Tuning an antibody against SpoVG

The surface this antibody covers on SpoVG, a putative bacterial septation protein, has two main parts. One is a set of strands where arginines sit beside aromatic side chains, and the other is a helix rich in charged residues. Every structure and outcome here is a computational prediction, and none has been checked by experiment.

The target sequence: MEITDVRIYLRDNEKLKAFVTVTFDDDFVVRGMKVIDGNKGRFVAMPSRRRNDGTFQDIAHPINNDMREYIEEKVFKAYDEAVEKRKEELESETAAGPTAAEDAEEEEETEGIEETE

The starting antibody Fv: VH: QVQLQQSGPRLVRPSQTLSLTCAISGDSISSSGYLWSWIRQSPSRGLEWLGRTFVDMGDFNDYAVSVKSRITVNPDTSRNQFTLQLNSVTPEDTALYYCARRIEHPDTLDIWGQGTLVTVSS VL: QSALTQPASVSGSPGQSITISCTGTSSAIRNTKYFSWYQQHPDKAPKVLLYEVSKRASGVSSRFSGSKSGNTASLTISGLQAEDQADYHCSSVGYNFRIVFGGGTKLTVL

The two are predicted to dock like this:
């Protein structure tokens, strides 16, 4: 079972850093994972359902440590990339003038200057 | 079969709020895996994505940078519809407005409303 | 001011094959599979033709095909018919999941 896509929806929140959707084998989608900045460091929370007593129960989860580490590796990689691309976009939006034109000769990023709609 | 039916005023004065409604039939707005979206079209700008809302993953609205300070997209689950509000309109907001259903994966706009031509003028 | 560039118009005769190009950045084309083509007849809403570069939407003729190479995506219509006369729009979804459209191409069937 292989992760074939990771969608990161970033949030401006101190604890809940992102909502995450993961696609397995291009065939199966798990929605509702989260990147959490916890007291002991960041982790990936599984999709869960709130019970009547206020506790949470995971509705999907890895059944072994290898799969859990694999999911976390892929999600954190995608999360870090999304954060970096957001930083680049914000810096491009605040940068003056001709510097934006010079970036066209480098790695092409759609969101750089073109994402300013 | 799923259909999107648009409604709202066709003439709005400058500085007022443009408000449009999209009613969904044949499916639930709360169905998993869809994003309910607004797009507009003008001769000068072509098709322009404006924003969308999630219903099933909390309040996860996102909007185009060009309208972000003025736009709100809201679901109404009880009426199975969603709305567009665009504040402080100018004549540059004159366009044909569409609502559309967006499938999150494979991420395309598979069902469109009929369109509403909104004119902003005095 | 679209990040995706299409020719303003193309033309062809019935029975011919034509190709409509859509050019953009690596983020808009090369590095995303979420790329679509829409057909729009006069006074109608757009209708999805292709998604994920080359996959046809339900009910779409196999005369429509899509591909991409580098920073250019292409829609090819084989066996051109009068009903194919319409506007064609490309679109992509970037890293931030916002949608960008090309400027549109008017196809005239002569």

Numbering runs sequentially along each chain. Antibody residues carry VH or VL, and all others belong to the target. At the start, CDR-H2 and CDR-H3 lie over Arg7, Tyr9, Phe19 and Arg31 on the strands, while CDR-L3 also reaches Lys85 and Glu89 on the helix. Each trial makes substitutions in the best design so far, the incumbent.

What does VH M57F/VL S27D do to complex formation? VH Met57 in CDR-H2 rests against Phe19 and Arg31, while VL Ser27 in CDR-L1 has no lasting contact. Complex formation is predicted to be favoured, and this variant becomes the incumbent. The antibody shifts, with VH Phe57 against Tyr9 and Phe19 and VL Asp27 in a salt bridge with Lys85. Either the aromatic packing or the charge pair could explain the gain.

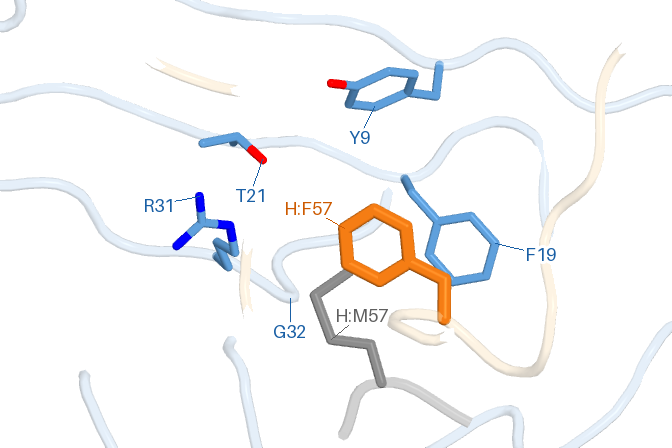
VH M57F near Tyr9, Phe19 and Arg31, with the old side chain gray, the new one orange and target residues blue. These views use one predicted model apiece and draw its polar contacts as dashes; a bond that most other predictions lack is treated as absent in the text.

Does VH R52N/F60P/E104D strengthen, weaken or preserve binding? In CDR-H2, VH Arg52 grazes Tyr9, and VH Phe60 covers Tyr9 and Phe19. In CDR-H3, VH Glu104 forms salt bridges with Arg7 and Arg31, hydrogen bonds with Tyr9 and Thr21, and a backbone hydrogen bond with Arg7. Binding weakens, by this estimate, so the incumbent stays. In a shifted pose, VH Asp104 keeps the Arg31 bridge but loses the Arg7 bridge and Thr21. VH Pro60 leaves the aromatics, and VH Asn52 is out of contact. A shorter acid and a missing ring are both plausible costs.

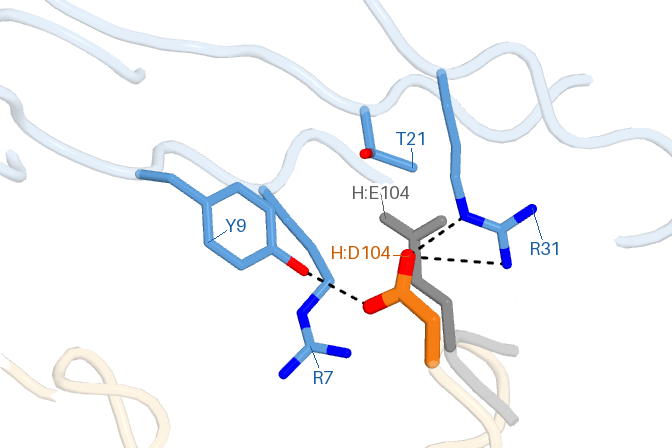
VH E104D among Arg7, Tyr9, Thr21 and Arg31.

Does the VH D56T/E104N variant hold the target more tightly? VH Asp56 in CDR-H2 pairs with Arg31, and VH Glu104 with both Arg7 and Arg31. Seemingly not: its predicted grip loosens greatly, and it is dropped. No reliable pose emerges, but removing two negative charges probably leaves those arginines short of partners.

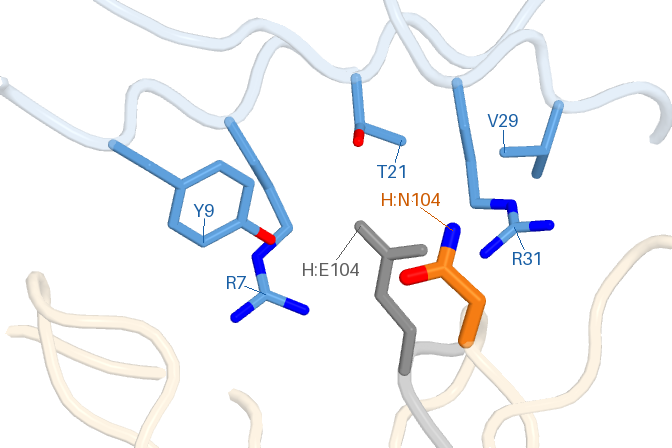
VH E104N with Arg7, Tyr9, Thr21 and Arg31.

Would VH E104L/VL D27Y/VL N96K tighten or loosen the grip? VH Glu104 bridges the two arginines, VL Asp27 pairs with Lys85, and VL Asn96 in CDR-L3 brushes Glu89. The prediction is a far looser grip, and the incumbent stands. The variant cannot be placed with confidence. Losing two acids and adding a lysine likely suits these basic target residues poorly, and leucine cannot supply glutamate's side-chain hydrogen bonds.

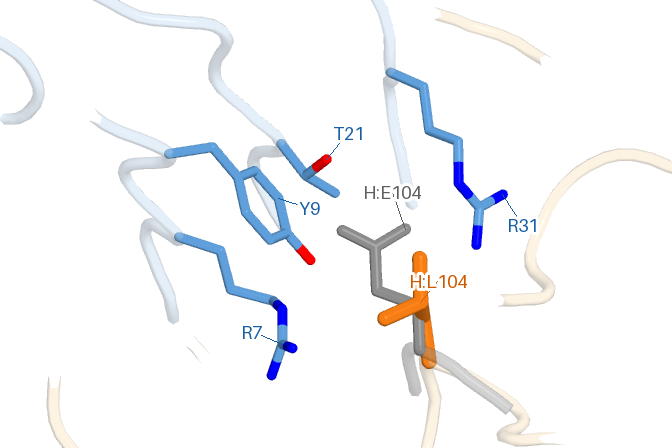
VH E104L, laid onto the incumbent's pose, beside Arg7, Tyr9, Thr21 and Arg31.

Compared with the incumbent, does VH G33I/R102P improve binding? VH Gly33 in CDR-H1 just reaches Arg31, and VH Arg102 in CDR-H3 sits near the similarly charged Arg7. No, predicted binding declines steeply, and neither substitution is kept. There is no dependable pose to explain why. Proline may distort CDR-H3, or isoleucine may crowd its neighbours, outweighing any relief from repulsion.

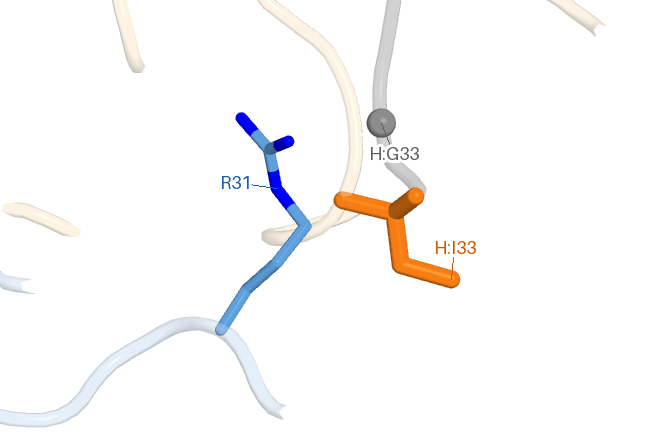
VH G33I beside Arg31.

How does VH G33W/VL F97M affect complex formation? VH Gly33 lightly touches Arg31, while VL Phe97 in CDR-L3 lies along Arg7, Ile8 and Tyr9. Complex formation is predicted to be about unchanged, so the incumbent remains. VH Trp33 still only grazes Arg31, and VL Met97 keeps Arg7 and Tyr9. As the pose moves, VH Glu104 loses its Arg7 salt bridge, but hydrogen bonds appear from VH Ser32 to Arg31 and from VL Tyr95 to Lys85. Gains and losses may cancel.

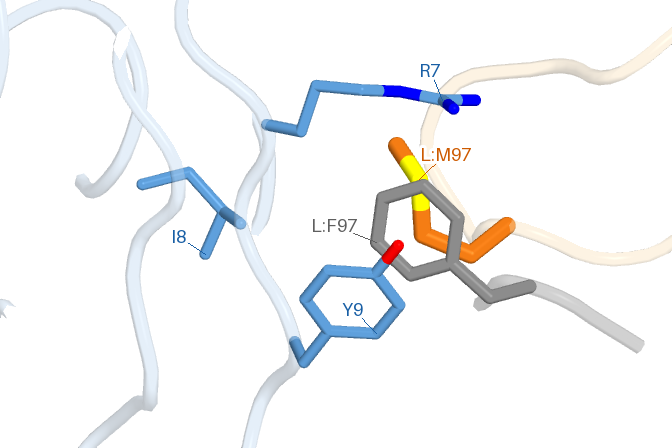
VL F97M against Arg7, Ile8 and Tyr9.

Is binding strengthened, weakened or preserved by VH D56L/F57P? VH Asp56 pairs with Arg31, and VH Phe57 sits against Tyr9 and Phe19. It is weakened, by this estimate, and the pair is discarded. VH Leu56 scarcely reaches Arg31, VH Pro57 makes no stable contact, and the shifted pose takes VH Phe54 off Tyr9 and breaks the salt bridge from VH Glu104 to Arg7. CDR-H2 seems to cover the aromatic patch less well.

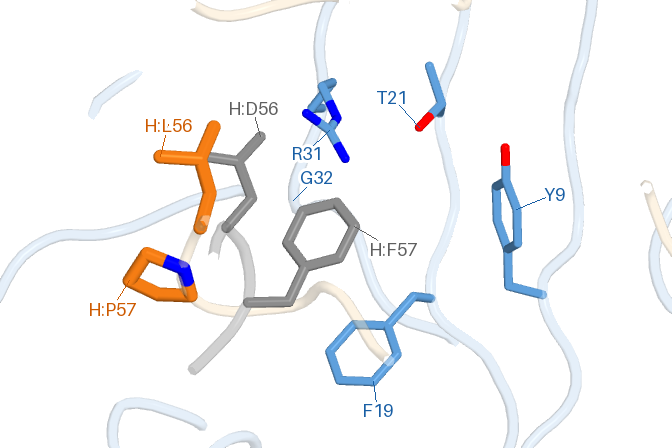
VH D56L/F57P near Tyr9, Phe19 and Arg31.

Does VH P106T/VL D27S/VL Y34F hold on more tightly? VH Pro106 in CDR-H3 has no regular contact, VL Asp27 pairs with Lys85, and VL Tyr34 in CDR-L1 hydrogen-bonds to Asp5. Seemingly yes: the predicted grip tightens, making this the incumbent. In the adjusted pose, VH Thr106 remains off the target, VL Ser27 brushes Lys85, VL Phe34 brushes Asp5 and Arg7, and VL Tyr95 loses its hydrogen bond to Glu89. These contacts do not explain the gain.

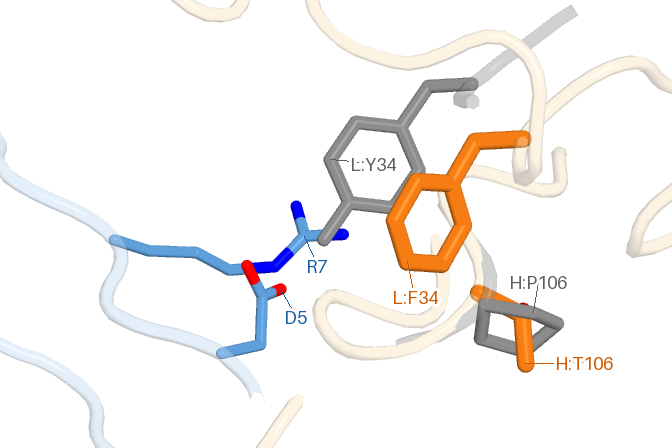
VL Y34F and VH P106T with Asp5 and Arg7.

Would VH F57W/VL R30G tighten the grip or loosen it? VH Phe57 contacts Tyr9 and Phe19, while VL Arg30 in CDR-L1 pairs with Asp5 but lies near Arg7. Likely neither, according to the prediction, so the incumbent is kept. The pose shifts, VH Trp57 settles on Phe19 and Arg31, and VL Gly30 loses contact. One large hydrophobic side chain may stand in for another, while removing the arginine gives up an attraction and a repulsion together.

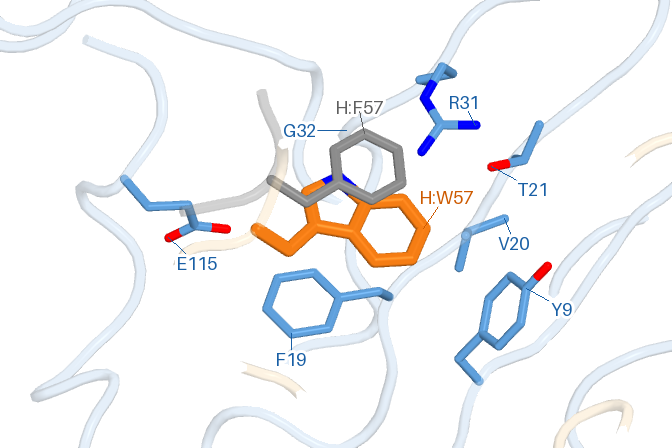
VH F57W near Tyr9, Phe19 and Arg31.

Does the VH F60L/D107W version bind better than the incumbent? VH Phe60 touches Tyr9, Arg11 and Phe19, and VH Asp107 in CDR-H3 forms a salt bridge with Arg7. No, predicted binding falls sharply, and the variant is set aside. In the altered pose, VH Leu60 retains only Phe19, VH Trp107 leans on Arg7 without balancing its charge, and VL Phe97 leaves Tyr9. Both thinner packing and the missing aspartate could contribute.

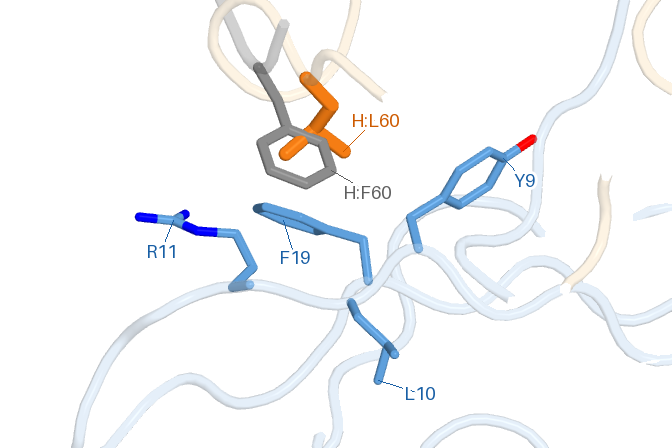
VH F60L beside Tyr9, Arg11 and Phe19.

What happens to complex formation with VH F57M/VL G94S? VH Phe57 lies on Tyr9 and Phe19, and VL Gly94 in CDR-L3 has no settled contact. Complex formation is predicted to be favoured, and both substitutions pass into the incumbent. The restored VH Met57 contacts Phe19, while VL Ser94 only skims Lys85 and Glu89. The antibody moves, however, bringing VL Phe34 against Arg7 and giving VL Val93 a backbone hydrogen bond to Lys85. The benefit may be indirect, through better seating of VL.

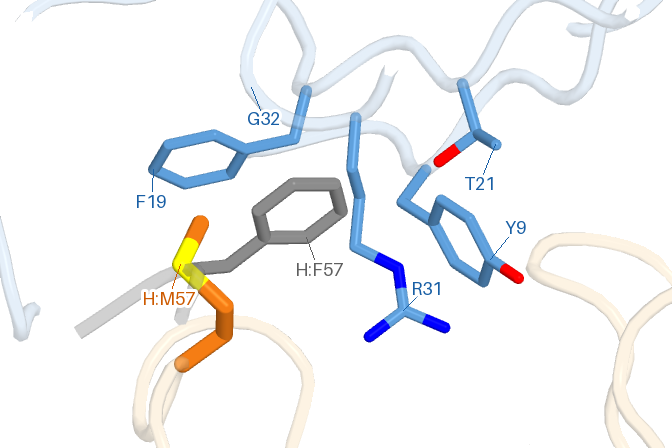
VH F57M near Tyr9, Phe19 and Arg31.

Will VL S27F/N96P/R98E strengthen, weaken or preserve binding? VL Ser27 now hydrogen-bonds to Lys85 and Glu89. VL Asn96 rests on Tyr9 and Leu10 and bonds to the Leu10 backbone, while VL Arg98 in CDR-L3 stays off the target. Binding weakens greatly, by this estimate, and the incumbent holds. No trustworthy pose results. Phenylalanine and proline lack hydrogen-bonding side chains, which may matter, though the charge reversal could also disturb the loop.

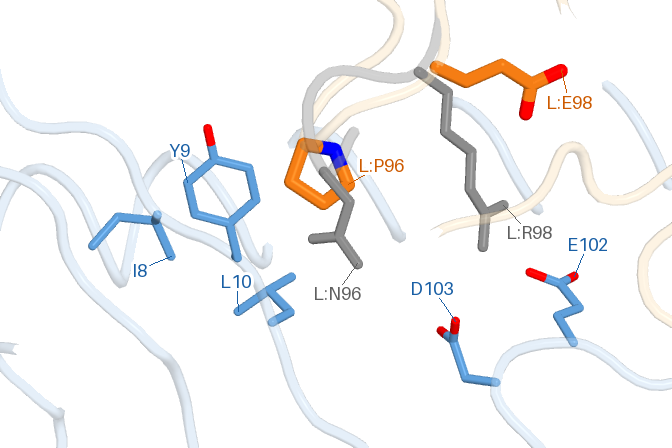
VL N96P/R98E, laid onto the incumbent's pose, near Tyr9, Leu10 and Asp103.

Does the VH V55D/D107Y variant take a tighter hold? VH Val55 in CDR-H2 makes no persistent contact, and VH Asp107 pairs with Arg7. Seemingly not: the modelled grip is much looser, and the variant is dropped. VH Asp55 finds no partner, and VH Tyr107 packs against Arg7 in place of the salt bridge. The pose shifts, costing VL Ser27 and VL Val93 hydrogen bonds to the helix. A bulky ring again looks like a poor replacement for this aspartate, although neither trial isolates it.

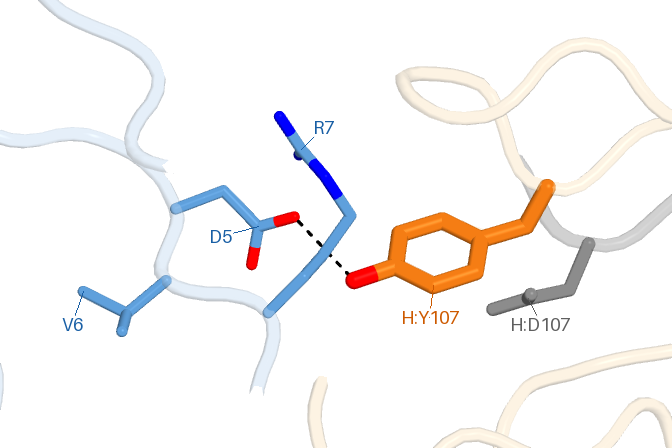
VH D107Y beside Asp5, Val6 and Arg7.

Would VH D56Y/D59Y tighten or loosen the hold? VH Asp56 by now only grazes Arg31, while VH Asp59, also in CDR-H2, touches Phe19 and makes a backbone hydrogen bond to Arg11. Neither, the prediction suggests, and the incumbent continues. In a shifted pose, both tyrosines pack against Arg31 and hydrogen-bond to it, and VH Tyr59 also meets Tyr9. The new contacts may simply repay what the aspartates provided.

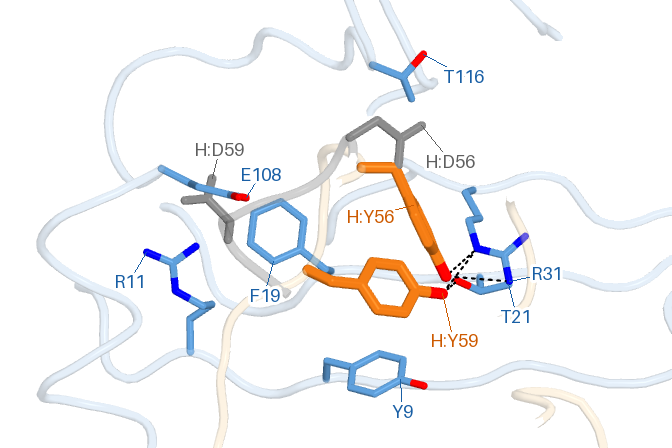
VH D56Y/D59Y among Tyr9, Arg11, Phe19 and Arg31.

Next to the incumbent, is binding improved by VH R52N/VL S94Q/VL Y95I? VH Arg52 rests on Tyr9, VL Ser94 skims Lys85 and Glu89, and VL Tyr95 lies against Arg86 and Glu89. No, predicted binding declines, and nothing is carried forward. VL Ile95 adds contacts with Leu10, Ala82 and Lys85, but VL Gln94 only brushes Glu89 and Glu93, and VH Asn52 leaves Tyr9. As the antibody moves, VL Ser27 loses its hydrogen bonds to the helix and VL Phe34 its packing on Arg7. The extra hydrophobic contact apparently cannot cover these losses.

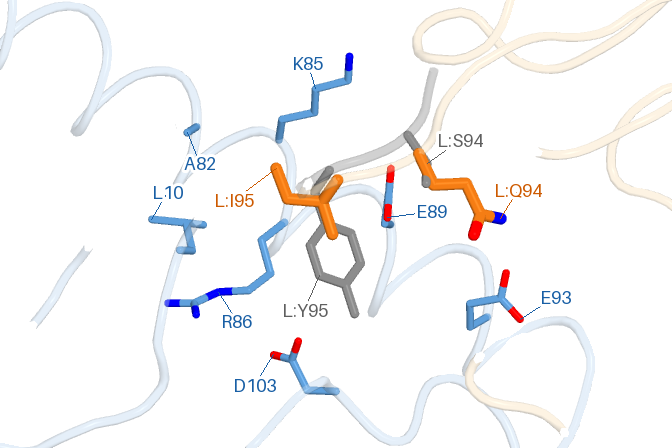
VL S94Q/Y95I near Leu10, Lys85, Arg86 and Glu89.

How does complex formation respond to VH D56Y/VH D107E/VL F34Q? VH Asp56 lightly touches Arg31, VH Asp107 pairs with Arg7, and VL Phe34 presses on that same arginine. It is predicted to be strongly disfavoured, so the incumbent stays. VH Tyr56 bonds to Arg31 and VH Glu107 keeps the salt bridge, but VL Gln34 hardly reaches Arg7. The pose shifts, with VL Arg30 gaining Asp5 and Val6 while VL Ser27 and VL Val93 lose their bonds to the helix. Since VH D56Y is tolerated in another combination, suspicion falls on the longer acid or the missing ring.

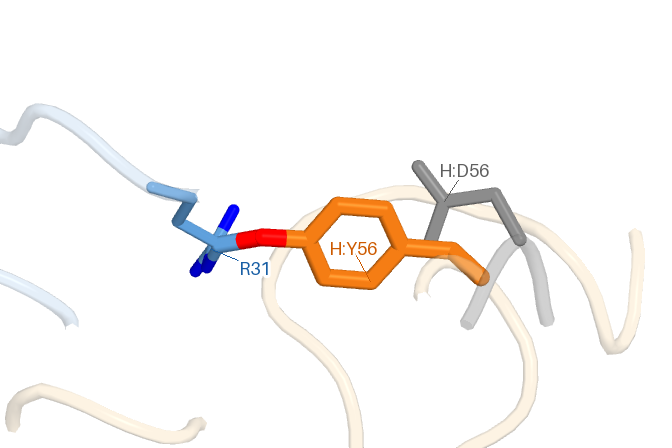
VH D56Y beside Arg31.

The best design overall is the incumbent produced by VH F57M/VL G94S, with a confidently modelled interface and far better predicted binding than the start. Because VH Met57 and VL Ser27 have returned, its net substitutions are just VH P106T, VL Y34F and VL G94S.

Its sequence: VH: QVQLQQSGPRLVRPSQTLSLTCAISGDSISSSGYLWSWIRQSPSRGLEWLGRTFVDMGDFNDYAVSVKSRITVNPDTSRNQFTLQLNSVTPEDTALYYCARRIEHTDTLDIWGQGTLVTVSS VL: QSALTQPASVSGSPGQSITISCTGTSSAIRNTKFFSWYQQHPDKAPKVLLYEVSKRASGVSSRFSGSKSGNTASLTISGLQAEDQADYHCSSVSYNFRIVFGGGTKLTVL

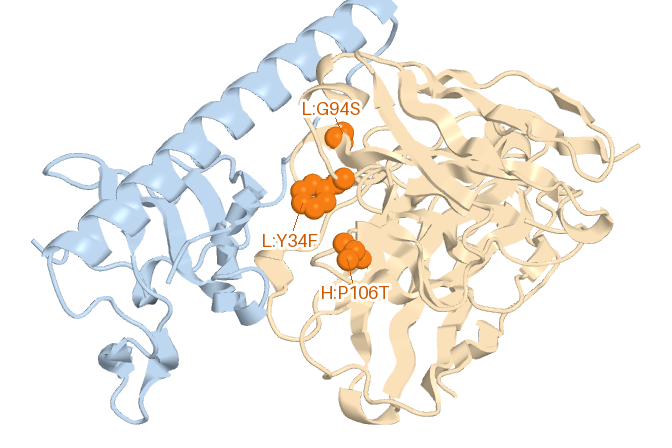
The final complex, with the target pale blue, the antibody pale orange and side chains that differ from the start as orange spheres.

On the strands, the predictions favour acids of particular lengths facing the arginines. VH Glu104 reaches Arg7, Tyr9 and Arg31, and VH Asp107 pairs with Arg7. Every variant that changes either fares worse, even with the charge conserved, though each carries other substitutions too. Around these acids the predictions favour large hydrophobic side chains: VH Phe60 over Tyr9 and Phe19, methionine or an aromatic at VH position 57 on Phe19, and VL Phe34 and VL Phe97 against Arg7.

At the helix, they favour small polar residues at VL positions 27 and 94, VL Tyr95 against Arg86 and Glu89, and a pose that preserves hydrogen bonds to Lys85 and Glu89. They argue against neutralising or resizing the CDR-H3 acids at VH positions 104 and 107, putting new prolines into the binding loops, and buying extra packing at the cost of those hydrogen bonds to the helix.